# Nanobody mutations against a Shewanella TPR protein

The target is a TPR repeat-containing protein from Shewanella sp. HN-41, possibly a single domain of it.

Target sequence: MFIKSEQFFDAKLALKELCHLSPRYLTKLAHLEFLTGDSLAAVNTYNEYLSQFGEDIHAWIALANVFIRLGAIESAQIALNYVLSVEPDNKQATTLLSSLS

Starting nanobody, numbered sequentially along the chain: QVQLVESGGGLVQAGGSLRLSCAASGSISRILLAGWYRQAPGKQRELVAAILLIGFTKYADSVKGRFTISRDNAKNTVYLQMNSLKPGDTAVYYCNLEITESDSARRYWGQGTQVTVSS

Backbone model:
């Protein structure tokens, strides 16, 4: 039987090693950092990913959720408006953006 | 806890250039978003330019192609390069930073710097 926090710690260590091999694992690491409450780390990791894959709208939405958790409402709005500029019918971005006003 | 120092404003002739700087000091973990707003007498404050941590930028239509926002994360400093200035750019310019300080973010405003563009 696992302790839930211990499983997340081990998963973060494994993902950090995998990120040395492929930057595609950065989104998985960032999501886990978000889930475990390390929102600053999640921001940094999503930003590293998006610097290489800046058109990945799923990652932009995920980053917006981190901003929302932080109360960074203006940052979240900027990110979500970018998503809608690329994919105007994106329901997640529309729903999230409307909840911020 | 966080202090913003704006500089670079002043008087300039139409067609000229100015570079605004906004340096943040104090307990700063990460600037998530930096922006410049402006307010002319009798007008509402408007967003001029914003830049996210990763360099994604947004500009007001009235300044696109003329103004460039940038940031130096190592110095916690944000810049607005203003080229081809017009009398209509005359305003007080305010730096606004959204800064995370661990598990929450806060917005900070500068006191403003006057930009005056003479014909």
């Amino acid at each position: 039987m696992f302790i839930k926090s211990e499983q997340f710690f081990d998963a973060k260590l494994a993902l950090k090693e995998l990120c040395h091999l492929s930057p595609r694992y950065l989104t998985k690491l960032a999501h886990l950092e978000f889930l475990t409450g390390d929102s600053l780390a999640a921001v940094n990791t999503y930003n590293e990913y998006l610097s290489q894959f800046g058109e990945d709208i799923h990652a932009w939405i995920a980053l917006a959720n981190v901003f929302i958790r932080l109360g960074a409402i203006e940052s979240a709005q900027i990110a979500l408006n970018y998503v809608l500029s690329v994919e105007p019918d994106n329901k997640q971005a529309t729903t999230l953006l409307s909840s911020l006003s | 806890q966080v202090q913003l120092v704006e500089s670079g404003g002043g008087l300039v002739q139409a067609g000229g250039s100015l570079r605004l700087s906004c340096a943040a000091s104090g307990s700063i973990s990460r600037i998530l978003l930096a922006g410049w707003y402006r307010q002319a007498p009798g007008k509402q404050r408007e967003l001029v330019a914003a830049i996210l941590l990763i360099g994604f930028t947004k500009y007001a239509d009235s300044v696109k192609g003329r103004f460039t926002i940038s940031r130096d994360n190592a110095k916690n400093t944000v810049y607005l390069q203003m080229n081809s200035l017009k009398p209509g750019d005359t305003a007080v310019y305010y730096c606004n930073l959204e800064i995370t300080e661990s598990d929450s973010a806060r917005r900070y405003w500068g006191q403003g710097t006057q930009v005056t563009v003479s014909s």

All structures and binding effects here are computed predictions that experiments would have to confirm.

1. What does Glu98→Gln, in the nanobody's CDR3, do to the starting design? The mutant ranks far worse and is dropped. Glu98 lies against the target's Ala72 and Glu74, hydrogen bonding to Ser75 and to the backbone from Ile73 to Ser75. With glutamine, no reliable binding arrangement is predicted. Although the mutation removes a like charge near Glu74, a neutral amide is probably a poorer partner for that backbone than a carboxylate.

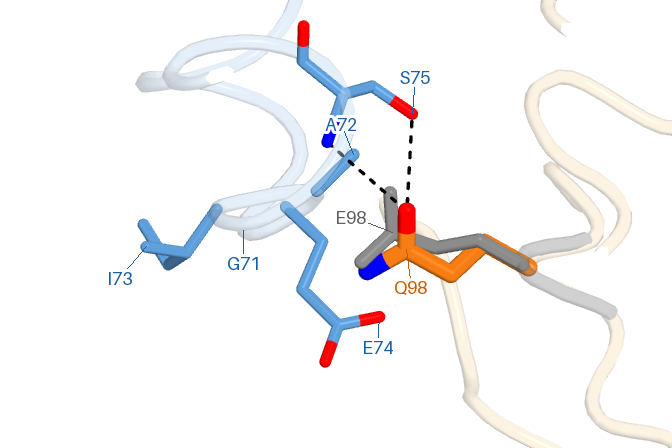
Glu98→Gln beside target residues Gly71 to Ser75, with the old side chain in gray, the new one in orange and the target's residues in blue. These views use one predicted model apiece and draw its polar contacts as dashes; some don't hold up in repeat predictions, and the text doesn't count them.

2. How does Leu33→Pro in CDR1 compare with the starting design? It is predicted to be very harmful, so leucine stays. Leu33 rests on the target's Glu74, Ser75 and Ile78, whereas the proline mutant cannot be placed on the target with confidence. Proline lacks leucine's hydrophobic reach and may also distort the nanobody's backbone.

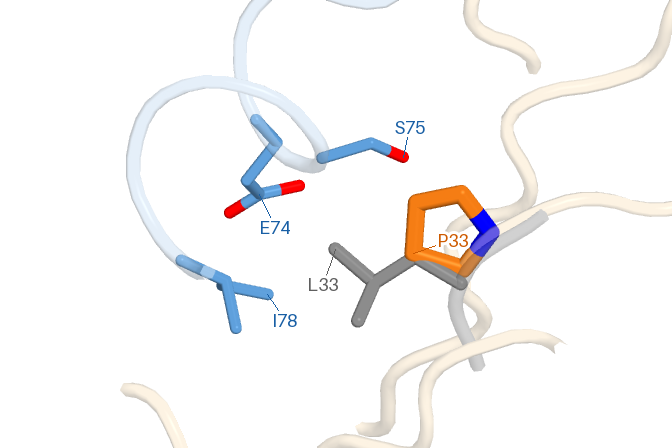
Leu33→Pro with the target's Glu74, Ser75 and Ile78.

3. What happens with Leu53→Ile in CDR2? This mutant ranks better and becomes the best design so far. Leucine sits against the target's polar Asn47, while isoleucine meets Val43 instead. A nonpolar neighbor plausibly suits this hydrophobic side chain better.

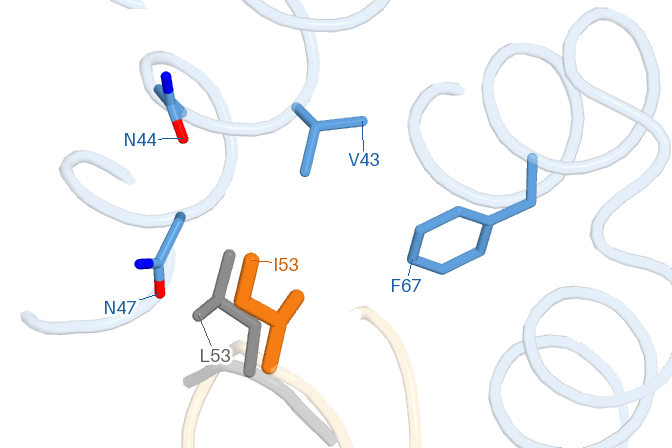
Leu53→Ile with the target's Val43, Asn44, Asn47 and Phe67.

4. With Ile53 in place, what is the effect of Leu33→Ala? The mutation is expected to reduce affinity and is not kept. Alanine still touches the target's Ser75 but no longer reaches Glu74 or Ile78, which suggests that this position needs a larger hydrophobic group to fill the space.

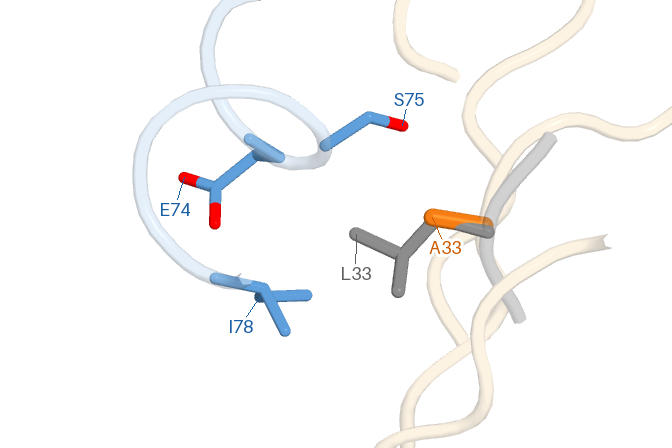
Leu33→Ala with the target's Glu74, Ser75 and Ile78.

5. How does Arg107→Tyr in CDR3 fare? The predicted effect is strongly negative, and arginine remains. Arg107 forms a salt bridge with the target's Glu74. Tyrosine still lies against that residue and hydrogen bonds to the backbone of Ile73 and Glu74, but these contacts apparently cannot replace the pairing of opposite charges.

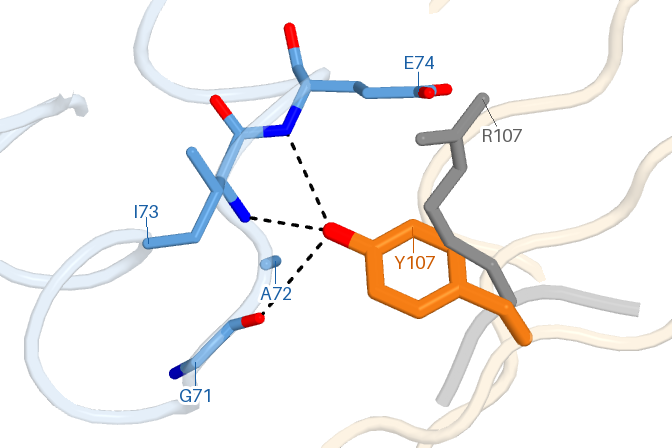
Arg107→Tyr with target residues Gly71 to Glu74.

6. What follows from Thr100→Val in CDR3? It is predicted to be harmless but brings no gain, so it is not adopted. Threonine only grazes the target's Leu40 and Leu70, and valine only grazes Leu70. Trading a hydroxyl for a methyl probably matters little where so little is buried.

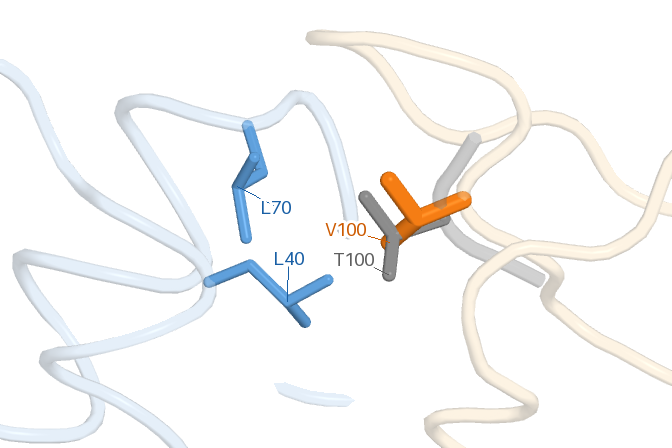
Thr100→Val with the target's Leu40 and Leu70.

7. Does Ser29→Asp in CDR1 change the ranking? The mutant ranks about level with the best design so far, which stays as it is. Serine's faint contact with the target's Leu40 becomes a fuller one with aspartate, and the nanobody's Thr100 also settles against Leu40. The extra contact brings no evident benefit, perhaps because leucine offers a carboxylate no polar partner.

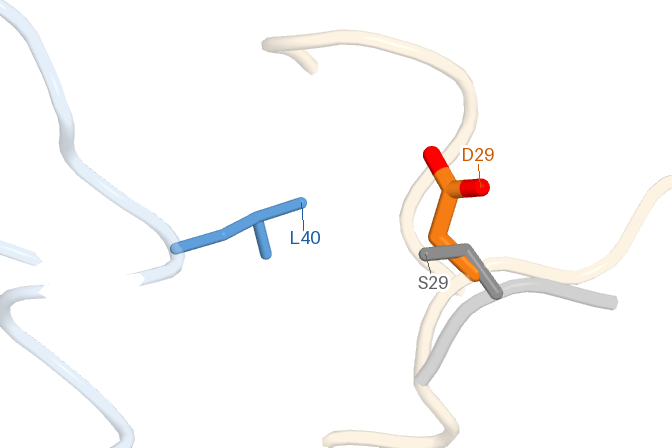
Ser29→Asp with the target's Leu40.

8. What does Ile54→Leu in CDR2 do? This mutant is expected to be a weaker binder and is set aside. Isoleucine contacts the target's Asn47, Leu50 and Trp60, while leucine keeps only Asn47. The two side chains are isomers, so shape is the likely cause: leucine branches one carbon farther from the backbone and may fit less well beside Trp60.

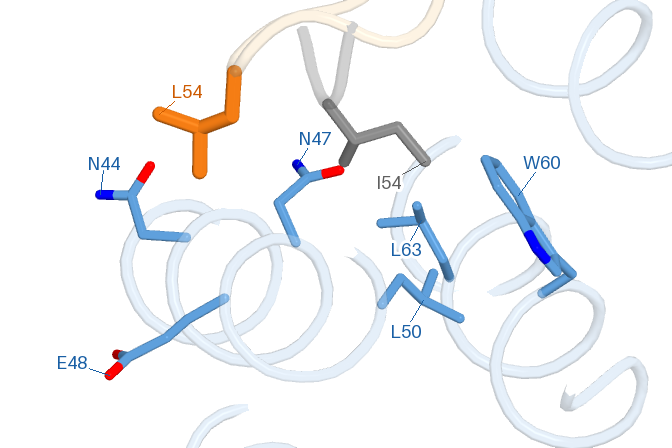
Ile54→Leu with the target's Asn44, Asn47, Glu48, Leu50, Trp60 and Leu63.

9. How does the design respond to Glu98→Asp? A large loss of affinity is predicted, so glutamate stays. Aspartate has the same charge but is one carbon shorter. It merely brushes the target's Ala72, Glu74 and Ser75, and the hydrogen bonds to Ser75 and the backbone disappear. The nanobody's Thr100 gains contact with the target's Leu40, which does not compensate. Together with the glutamine mutant, this suggests that position 98 needs both charge and reach.

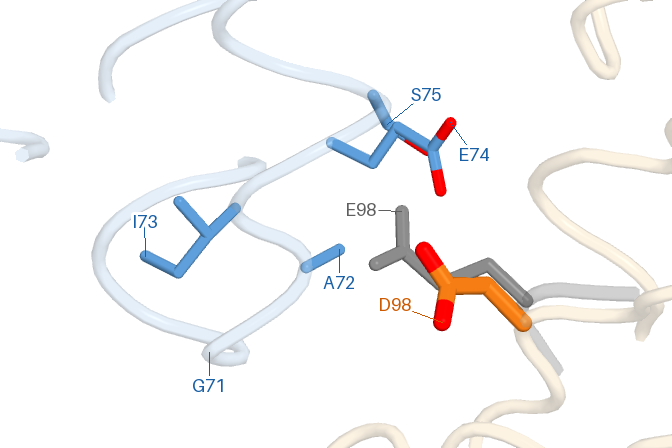
Glu98→Asp with target residues Gly71 to Ser75.

10. What is the effect of Phe56→Tyr in CDR2? The mutation is expected to enhance affinity and joins Ile53 in the best design so far. Either ring rests against the target's Trp60, Ile78 and Tyr82, a hydrophobic and aromatic patch well suited to such a side chain. No new hydrogen bond appears for the hydroxyl, so the contacts do not explain the gain.

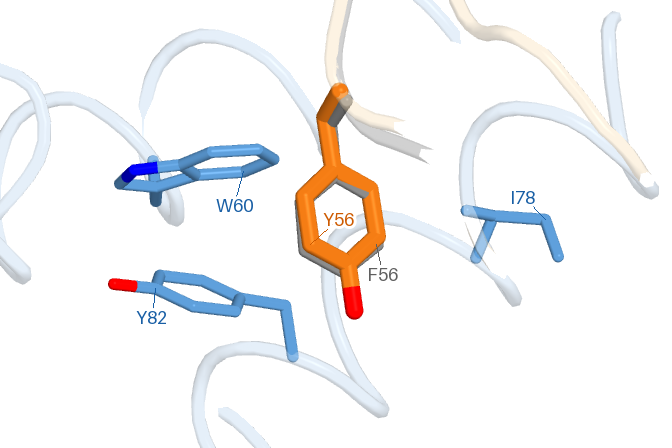
Phe56→Tyr with the target's Trp60, Ile78 and Tyr82.

11. On the design carrying Ile53 and Tyr56, how does Ile54→Thr fare? It is predicted to be helpful and is carried forward. Threonine keeps the contact with the target's Trp60 while giving up Asn47 and Leu50, so the gain does not come from touching more of the target. Like isoleucine, and unlike leucine, threonine branches at its beta carbon. It may preserve a useful shape while being smaller and more polar near Asn47.

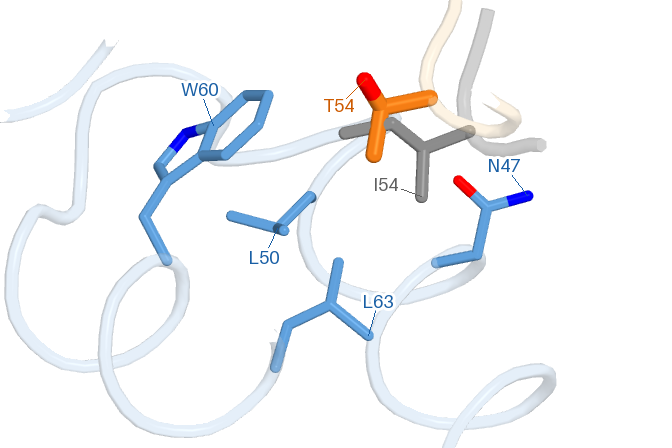
Ile54→Thr with the target's Asn47, Leu50, Trp60 and Leu63.

12. What happens with Arg107→Ser? The mutant ranks far below the best design so far and is discarded. Serine is short and neutral, so it cannot reproduce arginine's salt bridge to the target's Glu74, and no dependable model of the complex emerges. As with tyrosine, the missing positive charge is a likely cause.

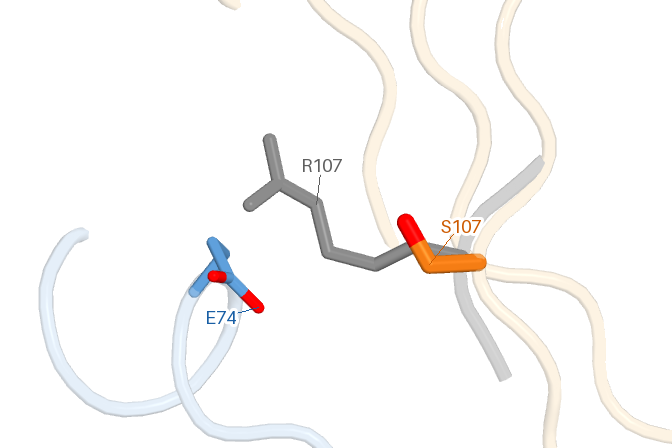
Arg107→Ser with the target's Glu74, the mutant laid onto the earlier design's pose.

13. Does Ser104→Ala in CDR3 make a difference? The predicted effect is neutral, and serine is retained. Both small side chains just skim the target's Leu70, so the hydroxyl seems to contribute little to the interface.

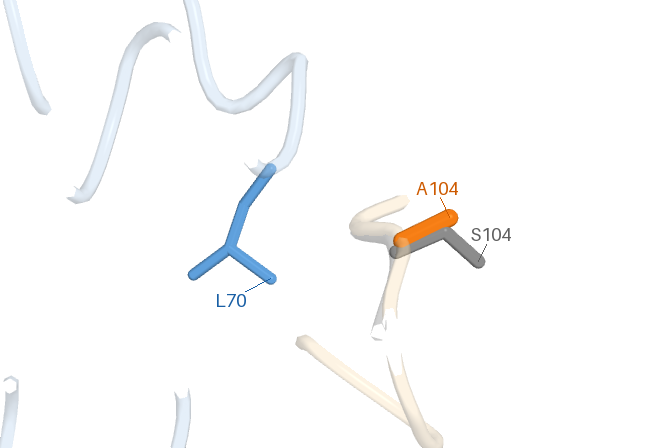
Ser104→Ala with the target's Leu70.

14. How does Arg107→Tyr fare now that Thr54 and Tyr56 are present? It is again predicted to be very harmful and is not kept. The salt bridge to the target's Glu74 goes, and this time tyrosine holds no stable contact with the target. The nanobody's Leu52 also loses its contact with the target's Ile78, and its Glu98 no longer rests against Glu74. Arg107 may therefore help position the nanobody as a whole.

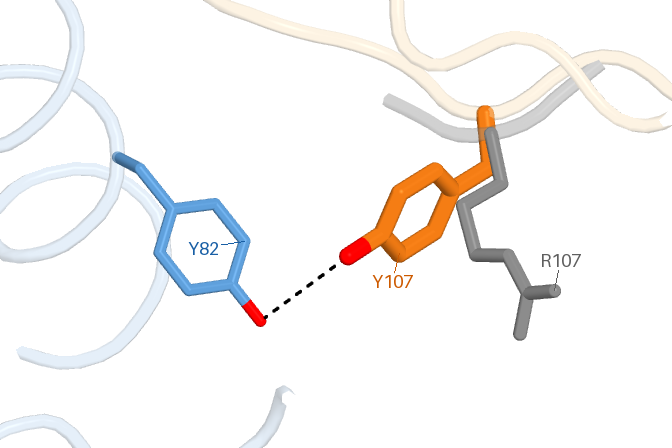
Arg107→Tyr with the target's Tyr82, the old binder laid onto the new pose.

15. What does Ser102→Thr in CDR3 do? The ranking hardly moves, and the best design so far is unchanged. Serine and threonine both make only glancing contact with the target's Leu40 and Leu70, so the added methyl apparently finds nothing to fill.

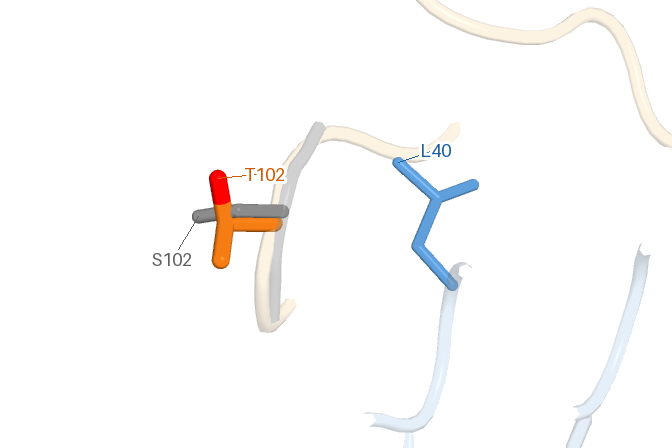
Ser102→Thr with the target's Leu40.

16. What comes of Leu33→Glu? A weaker binder is expected, so leucine stays. Glutamate reaches the same target residues, Glu74, Ser75 and Ile78, but places a negative charge beside an acidic side chain and a hydrophobic one. Taken with the alanine and proline mutants, this suggests that the position needs nonpolar character as well as size.

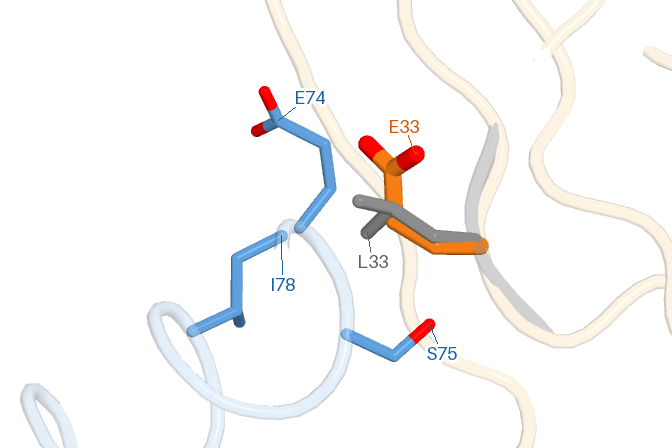
Leu33→Glu with the target's Glu74, Ser75 and Ile78.

17. How does Ser102→Leu compare with the best design so far? It ranks about the same and is not taken up. Although leucine is larger and hydrophobic, it remains at the fringe of the target's Leu40 and Leu70, just as serine and threonine do. This part of CDR3 seems too peripheral for side chain size to matter.

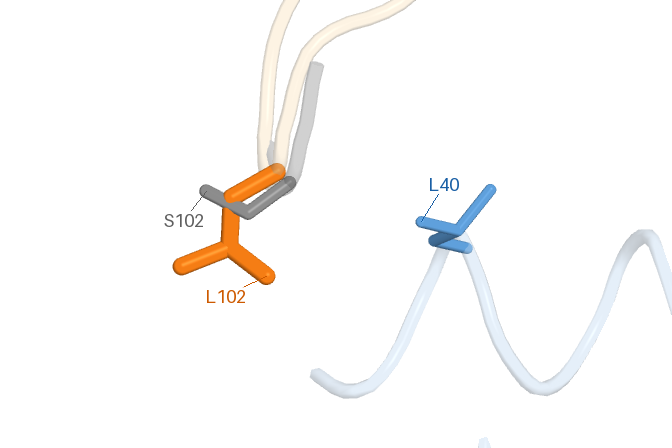
Ser102→Leu with the target's Leu40.

18. What is the effect of Leu52→Arg in CDR2? Affinity is expected to fall sharply, and the mutation is dropped. In the best design so far, Leu52 nestles among the target's Trp60, Phe67, Ser75, Ile78 and Ala79. With arginine, the predicted placement of the nanobody becomes unreliable. A long, charged side chain is probably hard to accommodate in this mostly nonpolar pocket.

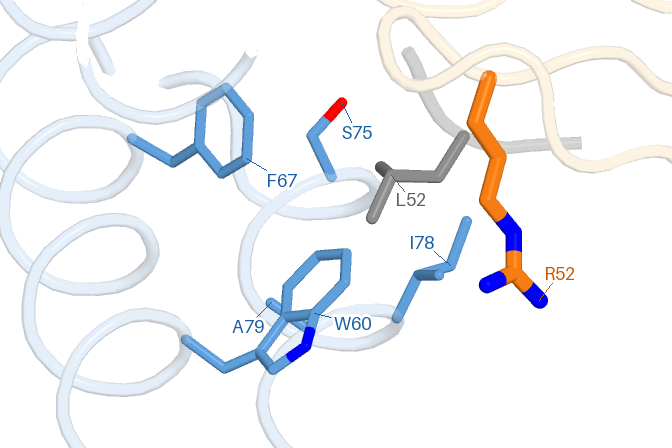
Leu52→Arg with the target's Trp60, Phe67, Ser75, Ile78 and Ala79.

19. How does Thr54→Ser fare? The mutant ranks worse, so threonine stays. Threonine sits against the target's Trp60, whereas serine, lacking the methyl, only brushes Trp60 and Asn47. The nanobody's Ile53 regains contact with the target's Val43, without offsetting the loss. Across isoleucine, leucine, threonine and serine, the better options at position 54 are beta-branched and rest on Trp60, so that shape is probably what counts.

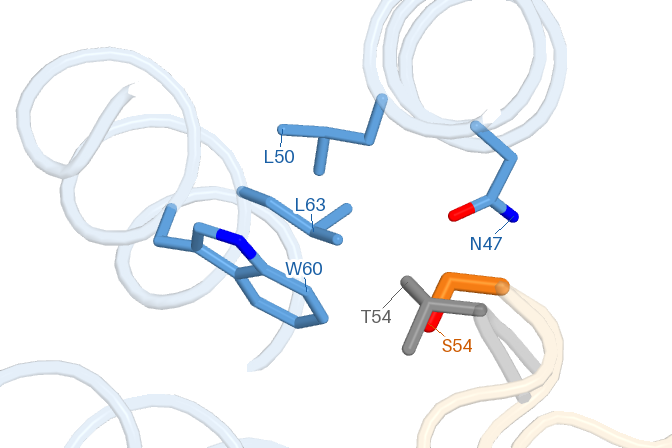
Thr54→Ser with the target's Asn47, Leu50, Trp60 and Leu63.

The best design overall carries Leu53→Ile, Ile54→Thr and Phe56→Tyr, all in CDR2. It ranks far better than the starting nanobody, and its interface is predicted with confidence.

Final sequence: QVQLVESGGGLVQAGGSLRLSCAASGSISRILLAGWYRQAPGKQRELVAAILITGYTKYADSVKGRFTISRDNAKNTVYLQMNSLKPGDTAVYYCNLEITESDSARRYWGQGTQVTVSS

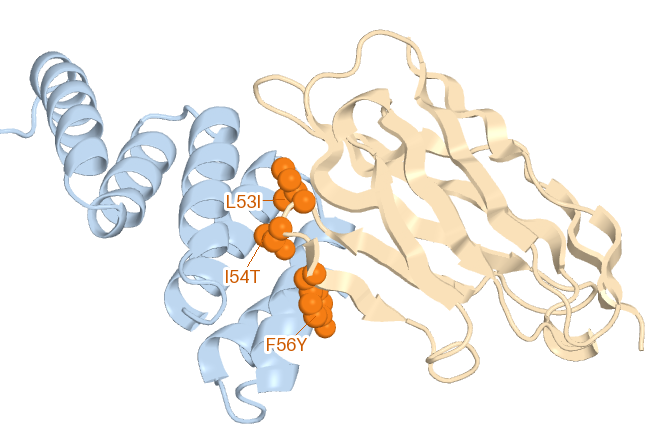
The final complex, with the target in pale blue, the nanobody in pale orange and the side chains that differ from the start as orange spheres.

The predictions favor a binder that covers the target's hydrophobic helical surface and makes precise polar contacts around Glu74. On the hydrophobic side, they favor leucine at nanobody position 52, in the pocket formed by the target's Trp60, Phe67, Ile78 and Ala79, and at position 33, against Ser75 and Ile78. Nanobody position 56 does better with tyrosine than phenylalanine against the target's Trp60, Ile78 and Tyr82, and position 54 does best with the small, beta-branched threonine. Isoleucine is preferred to leucine at position 53, although its contact with the target's Val43 does not persist in the final model.

On the polar side, the predictions favor the nanobody's Glu98, which hydrogen bonds to the target's Ser75 and nearby backbone, and its Arg107, which pairs with Glu74. The nanobody's Arg30, Leu32, Lys58 and Ala105 also contact the target but remain untested, while the mutations tried at its positions 29, 100, 102 and 104 make little difference. The changes to avoid in the nanobody, as modelled, are shortening or neutralizing Glu98, removing the charge of Arg107, putting a charge at position 33 or 52, replacing Leu33 with alanine or proline, and losing the beta branch at position 54.